Student: The target is an N-acetyltransferase domain-containing protein from Betaproteobacteria: MTELTWRKAVPDDAAACIALRGRTRENAFTEAQLRDLGITVESWGDGIRGGLFSGYVCCANGRMAGYCFGDTASGEIVVLAILPEHEGAGIGKRLLGQVIDEFAANGFTSLFLGCSTDPASRSHGFYRHLGWAPTGTLDDAGDEILTLRIGQHA

The starting antibody Fv is: VH: EVQLVQSGAEVKKPGSSVKVSCKASGYTFTDFDISWVRQAPGQGLEWMGVIDPGEGDTNYAQKFQGRVTITADESTSTAYMELSSLRSEDTAVYYCARQWGQIWGRLDYWGQGTLVTVSS VL: NFMLTQPHSVSESPGKTVTISCTRSSGSIRGYFVQWYQQRPGSAPTTVIYEDKKRASGVPDRFSGSIDSSSNSASLTISGLKTEDEADYYCQSGDYVNLIAVFGGGTKLTVL

This is the structural model for those sequences.
């Protein structure tokens, strides 16, 4: 029997987040690949501590199963990562919902993210299923920018 | 073109279970959620729960947690709602409905409803 | 959990305007989209308004939705009332975190 627990991310979670990022089914990044991009346990932990990123974690039987973070200045969902063995349990949807709820409470009326343009990727269908809509533009990495309205404002 | 066709009316005894089916057609089954909503005679709509047919995950209203099980079969494009430990107050019309778009988006297509009568 | 509270019934004459309210008990109404459904006797509900104020296909522009953050409520407004508007109306909203939906108690509209 799997027990899921949910909580706000803290700086000490950075190591587990970075390790998990290398184990996702799609778009996995090893710790070395993340370091080459300037993403380390220290830099991610500092981002959480300093309030640049805000996010949530899900633990399965005490071990991190997934996480989601948003950029507190821009309203970008910067990462949603779930271990493959925990897919299909609604973890990604709930983590994303927790970030959306916090950012709406902090005054955001829309959020955005970069998403693979490949129709066969899981992420392409996942966000659209939840109501994220294409903006018709790509970011610098070639990802399609999707947006979600989360309030009454246009 | 989009249709949700439900199984027929049922008469059940208290303490038993009922399983209502909802066959979807006219769209890609895994692209949309299926919600279940009931309506007791003369009463309002009551949301019971939802399934993502592609991922298999479910969410239930607290009132039904532990008594309701919602499932989906991709191969037949059919969702099911099973309610256990039936009581007389579970007498209602049970609807399935397709959820469009956003996380709690509109329930844009509804099944015809299935009357479940719980009587001794 | 939260509740959505609607008046039990409203009535008004043909050609007039009616407003049906929907008050959310906890959490901000503006943070969660509101849908409105119409239900005629013996029929399944149909969508009238979604995402607070967008009209569903085929719904006349005399139907409108709005949000009032100060009272934590949504409203469905029907102008130019017609006898065919007589029906039950339900609001519905949700919760991003628990991914659940809640219906209001419903409002019977009578057009006299």
């Amino acid at each position: 029997m799997t027990e899921l627990t949910w909580r706000k991310a803290v700086p000490d979670d950075a190591a587990a987040c970075i390790a998990l990022r290398g184990r996702t089914r799609e778009n996995a990044f090893t710790e070395a690949q993340l370091r080459d991009l300037g993403i380390t346990v220290e830099s991610w932990g500092d981002g959480i501590r300093g309030g640049l990123f805000s996010g949530y974690v899900c633990c399965a039987n005490g071990r991190m199963a997934g996480y989601c973070f948003g950029d507190t200045a821009s309203g970008e969902i910067v990462v949603l990562a779930i271990l493959p063995e925990h897919e299909g349990a609604g973890i990604g949807k709930r983590l994303l919902g927790q970030v959306i709820d916090e950012f709406a409470a902090n005054g955001f009326t829309s959020l955005f993210l970069g998403c693979s343009t490949d129709p066969a990727s899981r992420s392409h269908g996942f966000y659209r299923h939840l109501g994220w809509a294409p903006t018709g533009t790509l970011d610098d990495a070639g990802d399609e920018i999707l947006t979600l309205r989360i309030g009454q404002h246009a | 073109e989009v249709q949700l066709v439900q199984s027929g009316a049922e008469v059940k005894k208290p303490g038993s279970s009922v399983k209502v089916s909802c066959k979807a057609s006219g769209y890609t089954f895994t692209d949309f959620d299926i919600s279940w909503v009931r309506q007791a005679p003369g009463q309002g709509l009551e949301w019971m729960g939802v399934i993502d047919p592609g991922e298999g995950d479910t969410n239930y209203a607290q009132k039904f947690q532990g008594r309701v099980t919602i499932t989906a079969d991709e191969s037949t494009s059919t969702a099911y709602m099973e309610l256990s430990s039936l009581r007389s107050e579970d007498t209602a019309v049970y609807y399935c409905a397709r959820q469009w778009g956003q996380i709690w988006g509109r329930l844009d297509y509804w099944g015809q409803g299935t009357l479940v009568t719980v009587s001794s | 959990n939260f509740m959505l509270t609607q008046p039990h019934s409203v009535s008004e004459s043909p050609g007039k305007t009616v407003t049906i309210s929907c008050t959310r008990s906890s959490g901000s109404i503006r943070g969660y989209f509101v849908q409105w459904y119409q239900q005629r006797p013996g029929s399944a509900p149909t969508t009238v308004i979604y995402e607070d104020k967008k009209r569903a296909s085929g719904v006349p522009d005399r139907f409108s939705g709005s949000i009032d953050s100060s009272s934590n409520s949504a409203s469905l407004t029907i102008s130019g009332l017609k006898t065919e508007d007589e029906a039950d109306y339900y609001c519905q909203s949700g919760d991003y975190v628990n991914l659940i939906a809640v219906f209001g108690g419903g409002t019977k509209l009578t057009v006299l």

Tutor: Every structure and binding effect we discuss is computed, not measured in a laboratory.

Student: Numbering sequentially along each chain, with HC for the antibody's heavy chain and LC for its light chain, what does HC F32L/LC L99V do?

Tutor: Computed binding goes down sharply, so the starting design remains the incumbent, the best so far. Originally, HC Phe32 grazes target His129 and LC Leu99 rests against target Lys93. Smaller side chains might loosen that fit, but the mutant has no reliable pose, and neither mutation can be singled out.

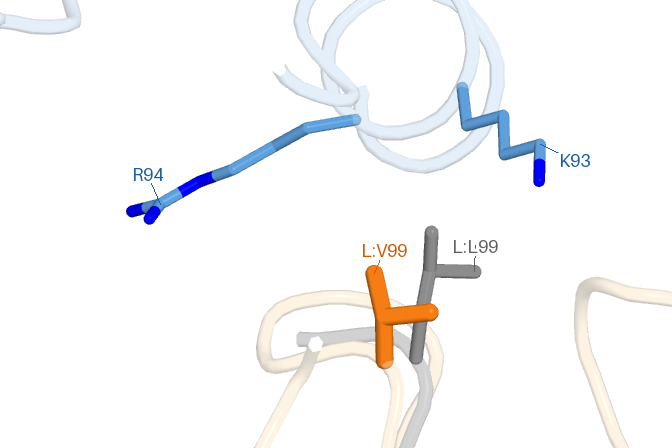
LC L99V is overlaid on the incumbent's pose, with the old side chain gray, the new one orange, and target Lys93 and Arg94 blue. Here and below, any dashes link polar atoms that lie close in one sampled model; only those that persist from model to model count as bonds in the text.

Student: What about HC D57T/LC V97I?

Tutor: This mutant is predicted to bind worse and is dropped. HC Asp57 lies against target Ala89 and Gly90 and forms a salt bridge with Lys93; neutral threonine keeps only the Ala89 contact. At LC 97, isoleucine loses target Gln98 but gains a backbone hydrogen bond to Arg94. The missing charge pair is a plausible cause, though it is not isolated.

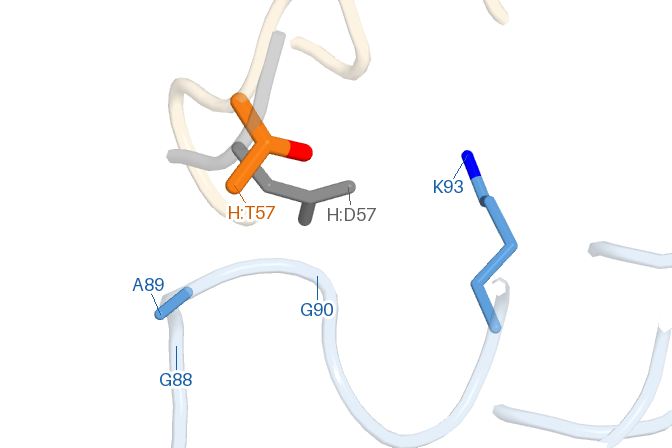
HC D57T is shown with target Gly88, Ala89, Gly90 and Lys93.

Student: And HC E55D alone?

Tutor: Predicted affinity decreases greatly, so HC Glu55 stays. It forms a salt bridge from CDR-H2 to target Arg122. Aspartate has the same charge but is one methylene shorter, suggesting that reach matters, although this mutant cannot be placed with confidence.

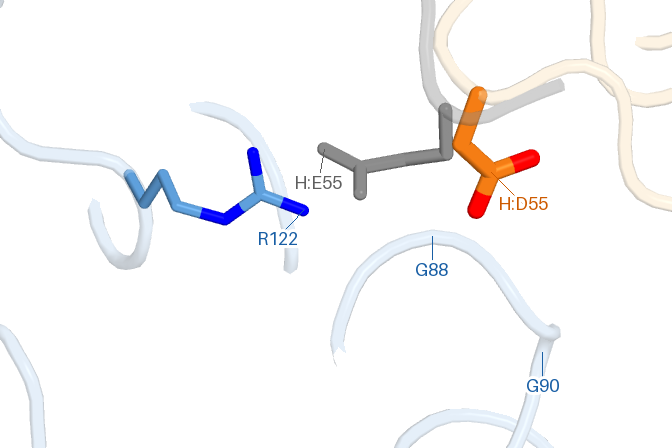
HC E55D appears with target Gly88, Gly90 and Arg122.

Student: How does HC D33L/LC V97Q fare?

Tutor: It is predicted to impair binding severely, and neither mutation is kept. Leucine cannot make the side-chain hydrogen bond that HC Asp33 offers target His129, while glutamine puts a longer, polar group where LC Val97 meets target Gln98 and Asp101. Either could matter; there is no dependable pose to consult.

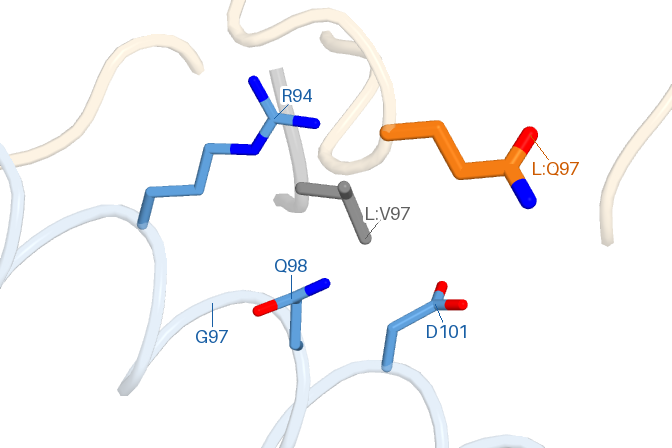
LC V97Q is superimposed on the incumbent's pose beside target Arg94, Gly97, Gln98 and Asp101.

Student: What happens with HC G54F?

Tutor: Computed binding goes up substantially, making this the incumbent. HC Gly54, in CDR-H2, has no consistent contact, whereas phenylalanine settles against Gly125, Phe126 and His129 on a target helix. Because target Gly125 lacks a side chain, it probably leaves room for a ring beside its aromatic neighbours. HC Asp31 and Asp33 lose their hydrogen bonds to target His129, but new contacts appear, including HC Glu55 against target Phe126 and a hydrogen bond from HC Gln102 to target Lys93.

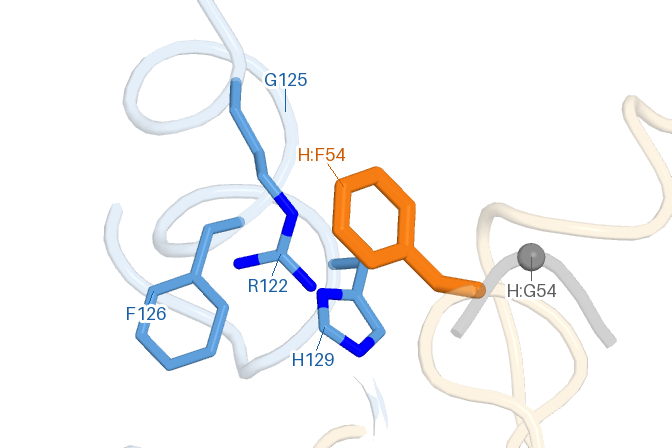
HC G54F is drawn with target Arg122, Gly125, Phe126 and His129.

Student: On that background, what does HC E55Q do?

Tutor: It is predicted to destabilize the complex greatly and is discarded. Glutamine has glutamate's length without its charge. The salt bridge to target Arg122 disappears, contact with Phe126 becomes marginal, and HC Phe54 loses its packing against target His129. Together with HC E55D, this suggests the position needs both charge and reach.

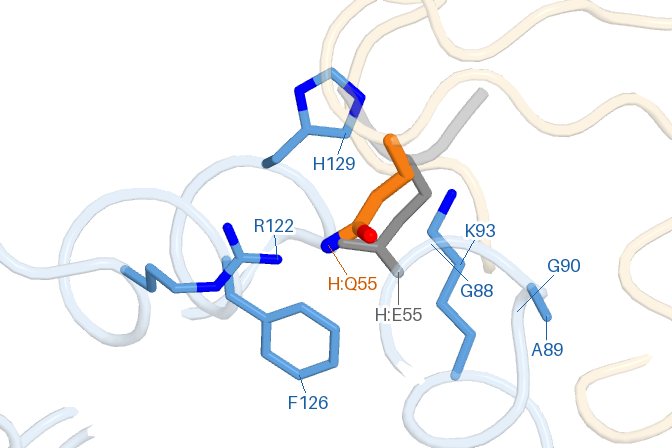
HC E55Q is shown amid target residues including Lys93, Arg122 and Phe126.

Student: And HC F54H/HC G101S?

Tutor: The mutant is predicted to bind far worse, so the incumbent stands. Histidine at HC 54 holds none of phenylalanine's helix contacts steadily, perhaps because its ring is smaller and more polar. HC 101, in CDR-H3, only skims target His129 and Leu130 with either residue. The contacts point toward HC 54, though replacing glycine could also strain CDR-H3.

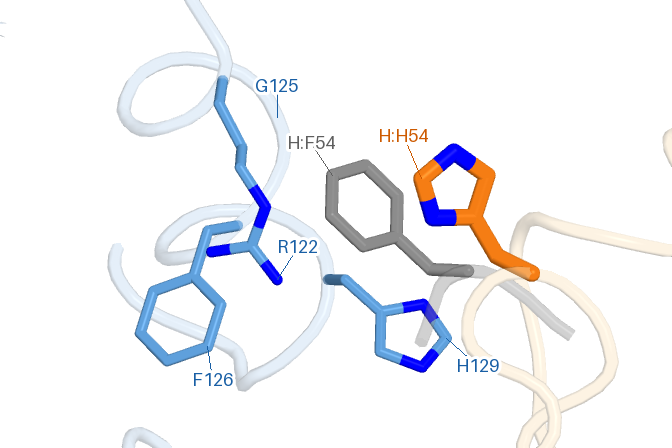
HC F54H appears beside target Arg122, Gly125, Phe126 and His129.

Student: What comes of HC D52G/LC D52S?

Tutor: Predicted affinity is about unchanged, and the pair is not adopted. Removing HC Asp52 costs a salt bridge to target Lys93 and a hydrogen bond to His129. However, HC Asp33 now pairs with that lysine, and LC Ser52 hydrogen-bonds to target Gln152, which the aspartate only brushes. These gains may offset the losses.

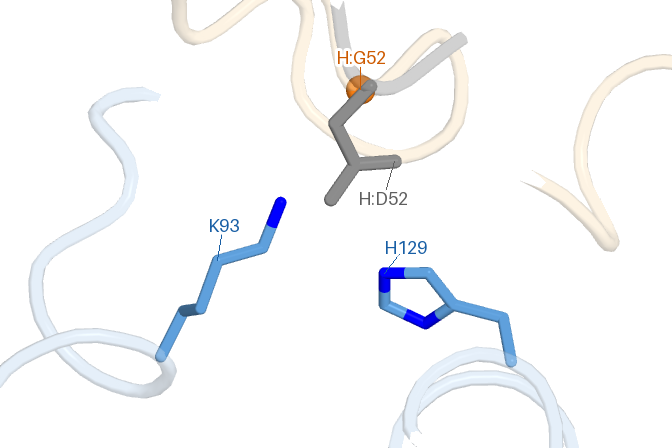
HC D52G is pictured with target Lys93 and His129.

Student: How about HC F54L?

Tutor: Computed binding goes down steeply, so HC Phe54 is retained. Leucine makes no lasting contact with target Gly125, Phe126 or His129, and restored hydrogen bonds from HC Asp31 and Asp33 to that histidine do not compensate. This single mutation suggests that hydrophobicity alone is insufficient, and that the patch suits a broad, flat ring.

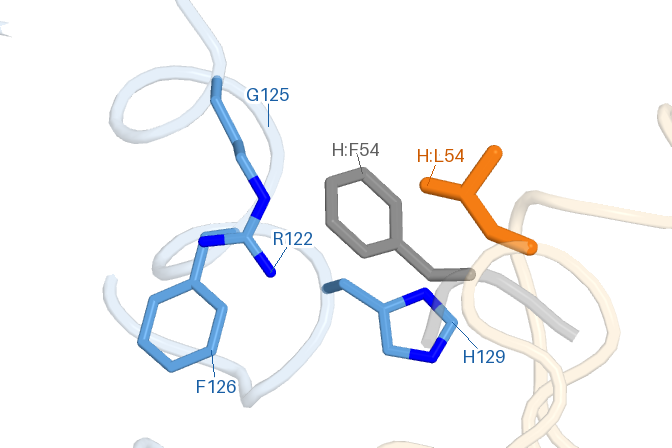
HC F54L is displayed with target Arg122, Gly125, Phe126 and His129.

Student: What is the effect of LC F33Y?

Tutor: It is predicted to impair binding and is left behind. LC Phe33, in CDR-L1, lies along the target from Arg149 to Gln152. Tyrosine gains a hydrogen bond to the backbone of Arg149 but packs against that residue alone. Accommodating the hydroxyl may pull the ring out of its broader fit.

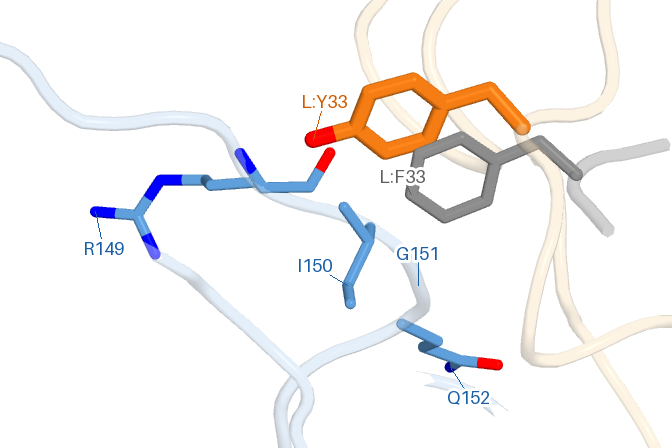
LC F33Y is shown alongside target Arg149, Ile150, Gly151 and Gln152.

Student: And HC W100D/HC W104S, both in CDR-H3?

Tutor: Computed binding hardly moves, leaving the incumbent in place. HC Trp100 touches target Gly131, and HC Trp104 covers target Leu148, Arg149 and Ile150; neither replacement keeps a regular contact. The large rings seem dispensable, possibly because HC Gln102 gains hydrogen bonds to the target backbone and HC Ile103 picks up target Leu148.

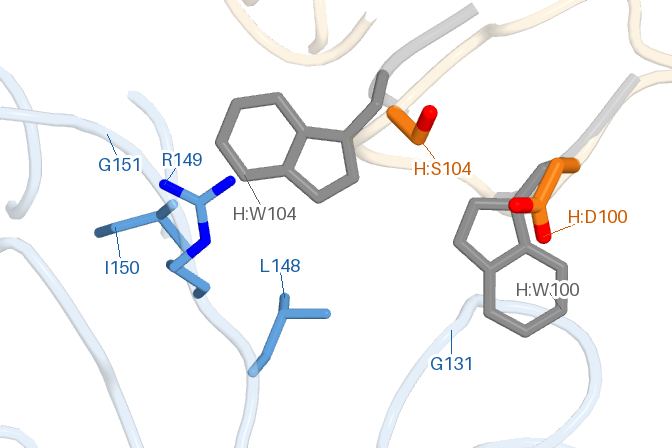
HC W100D/HC W104S appears with target Gly131, Leu148, Arg149 and Ile150.

Student: What does HC D57E/LC Y96N give?

Tutor: Predicted affinity decreases sharply, and both mutations are rejected. Glutamate at HC 57 keeps the charge yet loses the salt bridge to target Lys93, so extra length may misplace the acid. At LC 96, in CDR-L3, asparagine hydrogen-bonds to target Asp101 but gives up tyrosine's contact with hydrophobic Ile100. Either loss could contribute.

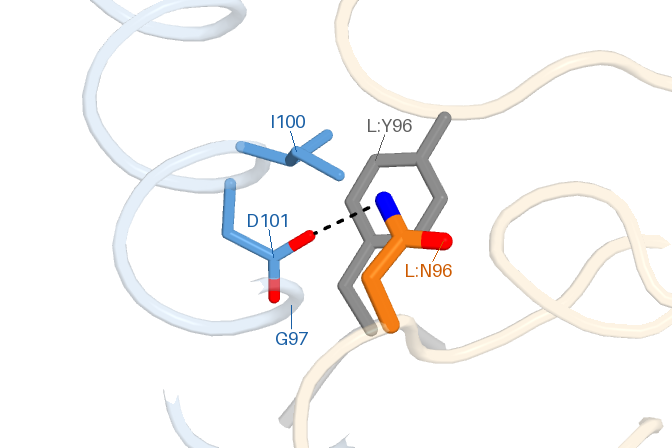
LC Y96N is drawn beside target Gly97, Ile100 and Asp101.

Student: How does HC Q102F/LC G31R turn out?

Tutor: It is predicted to improve binding and becomes the incumbent. HC Gln102 touches and hydrogen-bonds to target Lys93. Phenylalanine sacrifices that bond but nestles among target Lys93, Leu96, Ile100 and Leu130, with a main-chain hydrogen bond to Leu130. This largely nonpolar surface plausibly suits a ring better than an amide. Meanwhile, LC Arg31 reaches target Ala104 and Ala105, where glycine scarcely made contact, so the credit cannot be assigned to either alone.

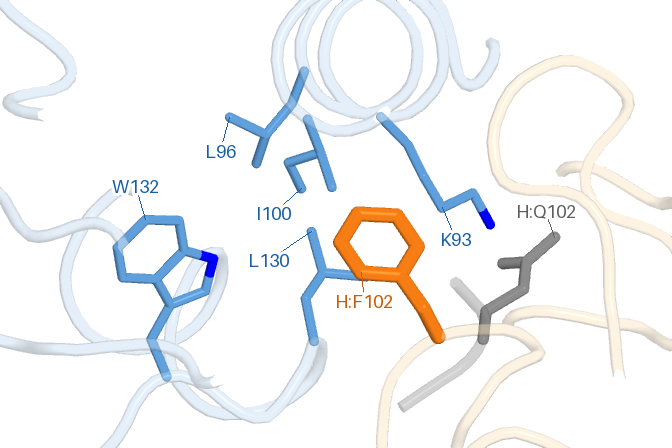
HC Q102F is shown among target Lys93, Leu96, Ile100, Leu130 and Trp132.

Student: What about LC E51K/LC D52P in CDR-L2?

Tutor: The pair is predicted to destabilize the complex and is set aside. LC Glu51 forms a salt bridge with target Arg149, whereas lysine, positive like the arginine, finds no steady partner. LC Pro52 meets target Gln152 more fully than aspartate does. Charge reversal is the likelier cause, though proline may also distort the loop.

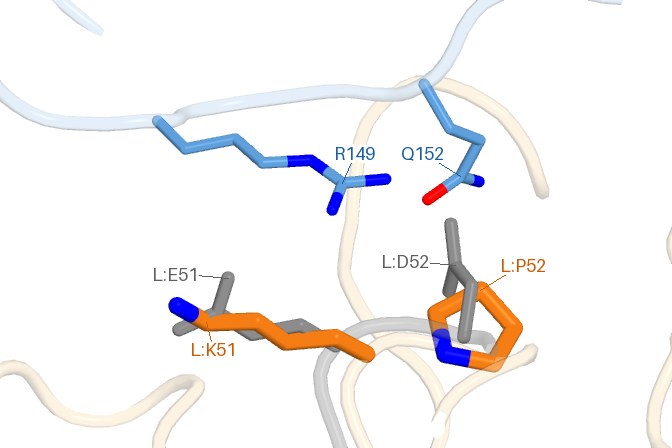
LC E51K/LC D52P is pictured with target Arg149 and Gln152.

Student: And HC W104P/LC Y32S?

Tutor: Predicted affinity increases, and this mutant takes over as incumbent. HC Trp104's contact with target Leu148 goes, as does LC Tyr32's hydrogen bond to target Asp101, and neither new residue engages the target consistently. Other contacts vanish too, so these changes do not explain the gain. Proline might favor a useful CDR-H3 shape, but that is conjecture, and the serine could equally be responsible.

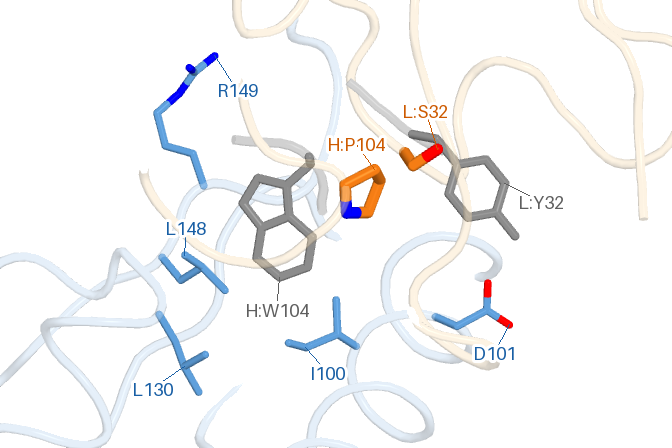
HC W104P/LC Y32S is displayed with target Ile100, Asp101, Leu130, Leu148 and Arg149.

Student: What happens with LC R30K?

Tutor: Computed binding stays roughly level, so LC Arg30 remains. Arginine just brushes target Gln152, and lysine only grazes target Ala104 and Ile150. This position seems peripheral enough to accept either positive side chain.

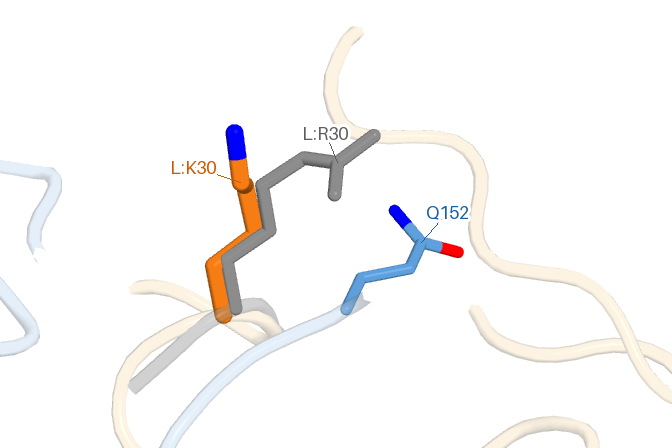
LC R30K appears with target Gln152.

Student: And HC F102M?

Tutor: It is predicted to bind about equally well, and the incumbent keeps HC Phe102. Methionine preserves contact with target Lys93, Ile100 and Leu130, including the main-chain hydrogen bond, while losing Leu96 and Gly97. A flexible nonpolar chain can apparently stand in for the ring here.

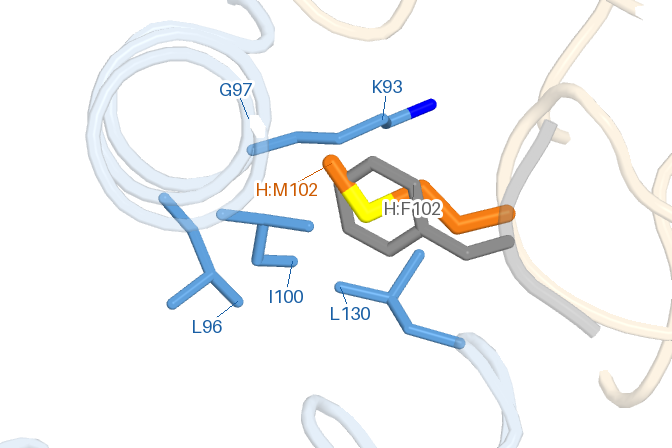
HC F102M is shown with target Lys93, Leu96, Gly97, Ile100 and Leu130.

Student: Which design is best overall?

Tutor: The one carrying HC G54F/HC Q102F/HC W104P/LC G31R/LC Y32S. It is predicted to bind far better than the start, with a confidently modelled interface. Its sequence is: VH: EVQLVQSGAEVKKPGSSVKVSCKASGYTFTDFDISWVRQAPGQGLEWMGVIDPFEGDTNYAQKFQGRVTITADESTSTAYMELSSLRSEDTAVYYCARQWGFIPGRLDYWGQGTLVTVSS VL: NFMLTQPHSVSESPGKTVTISCTRSSGSIRRSFVQWYQQRPGSAPTTVIYEDKKRASGVPDRFSGSIDSSSNSASLTISGLKTEDEADYYCQSGDYVNLIAVFGGGTKLTVL

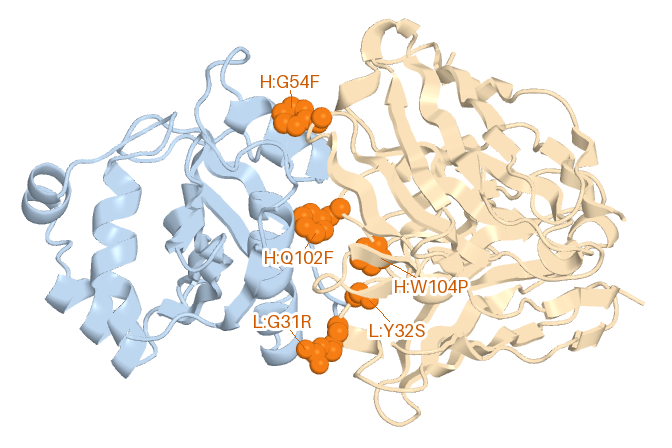
The whole final complex shows the target in pale blue, the antibody in pale orange, and side chains that differ from the start as orange spheres.

Student: So what does this target want from a binder?

Tutor: The predictions favor nonpolar packing on its helices, with acids placed to meet its basic residues. The clearest preferences are phenylalanine at HC 54, against target Gly125, Phe126 and His129, and glutamate at HC 55, reaching target Arg122. HC 102 suits a sizeable hydrophobic residue, phenylalanine or methionine, near target Ile100 and Leu130. LC 33 favors phenylalanine along target Arg149 to Gly151.

With less certainty, because the mutations come in pairs, they favor keeping HC Asp57 for target Lys93, LC Glu51 for target Arg149, and LC Tyr96 for target Ile100. The tryptophans at HC 100 and 104 appear optional.

The predictions argue against leucine and probably histidine at HC 54, shortening or neutralizing HC Glu55, adding a hydroxyl to LC Phe33, and probably a positive charge at LC 51. Even conservative swaps can lower computed binding at these positions, and a new hydrogen bond need not repay lost packing.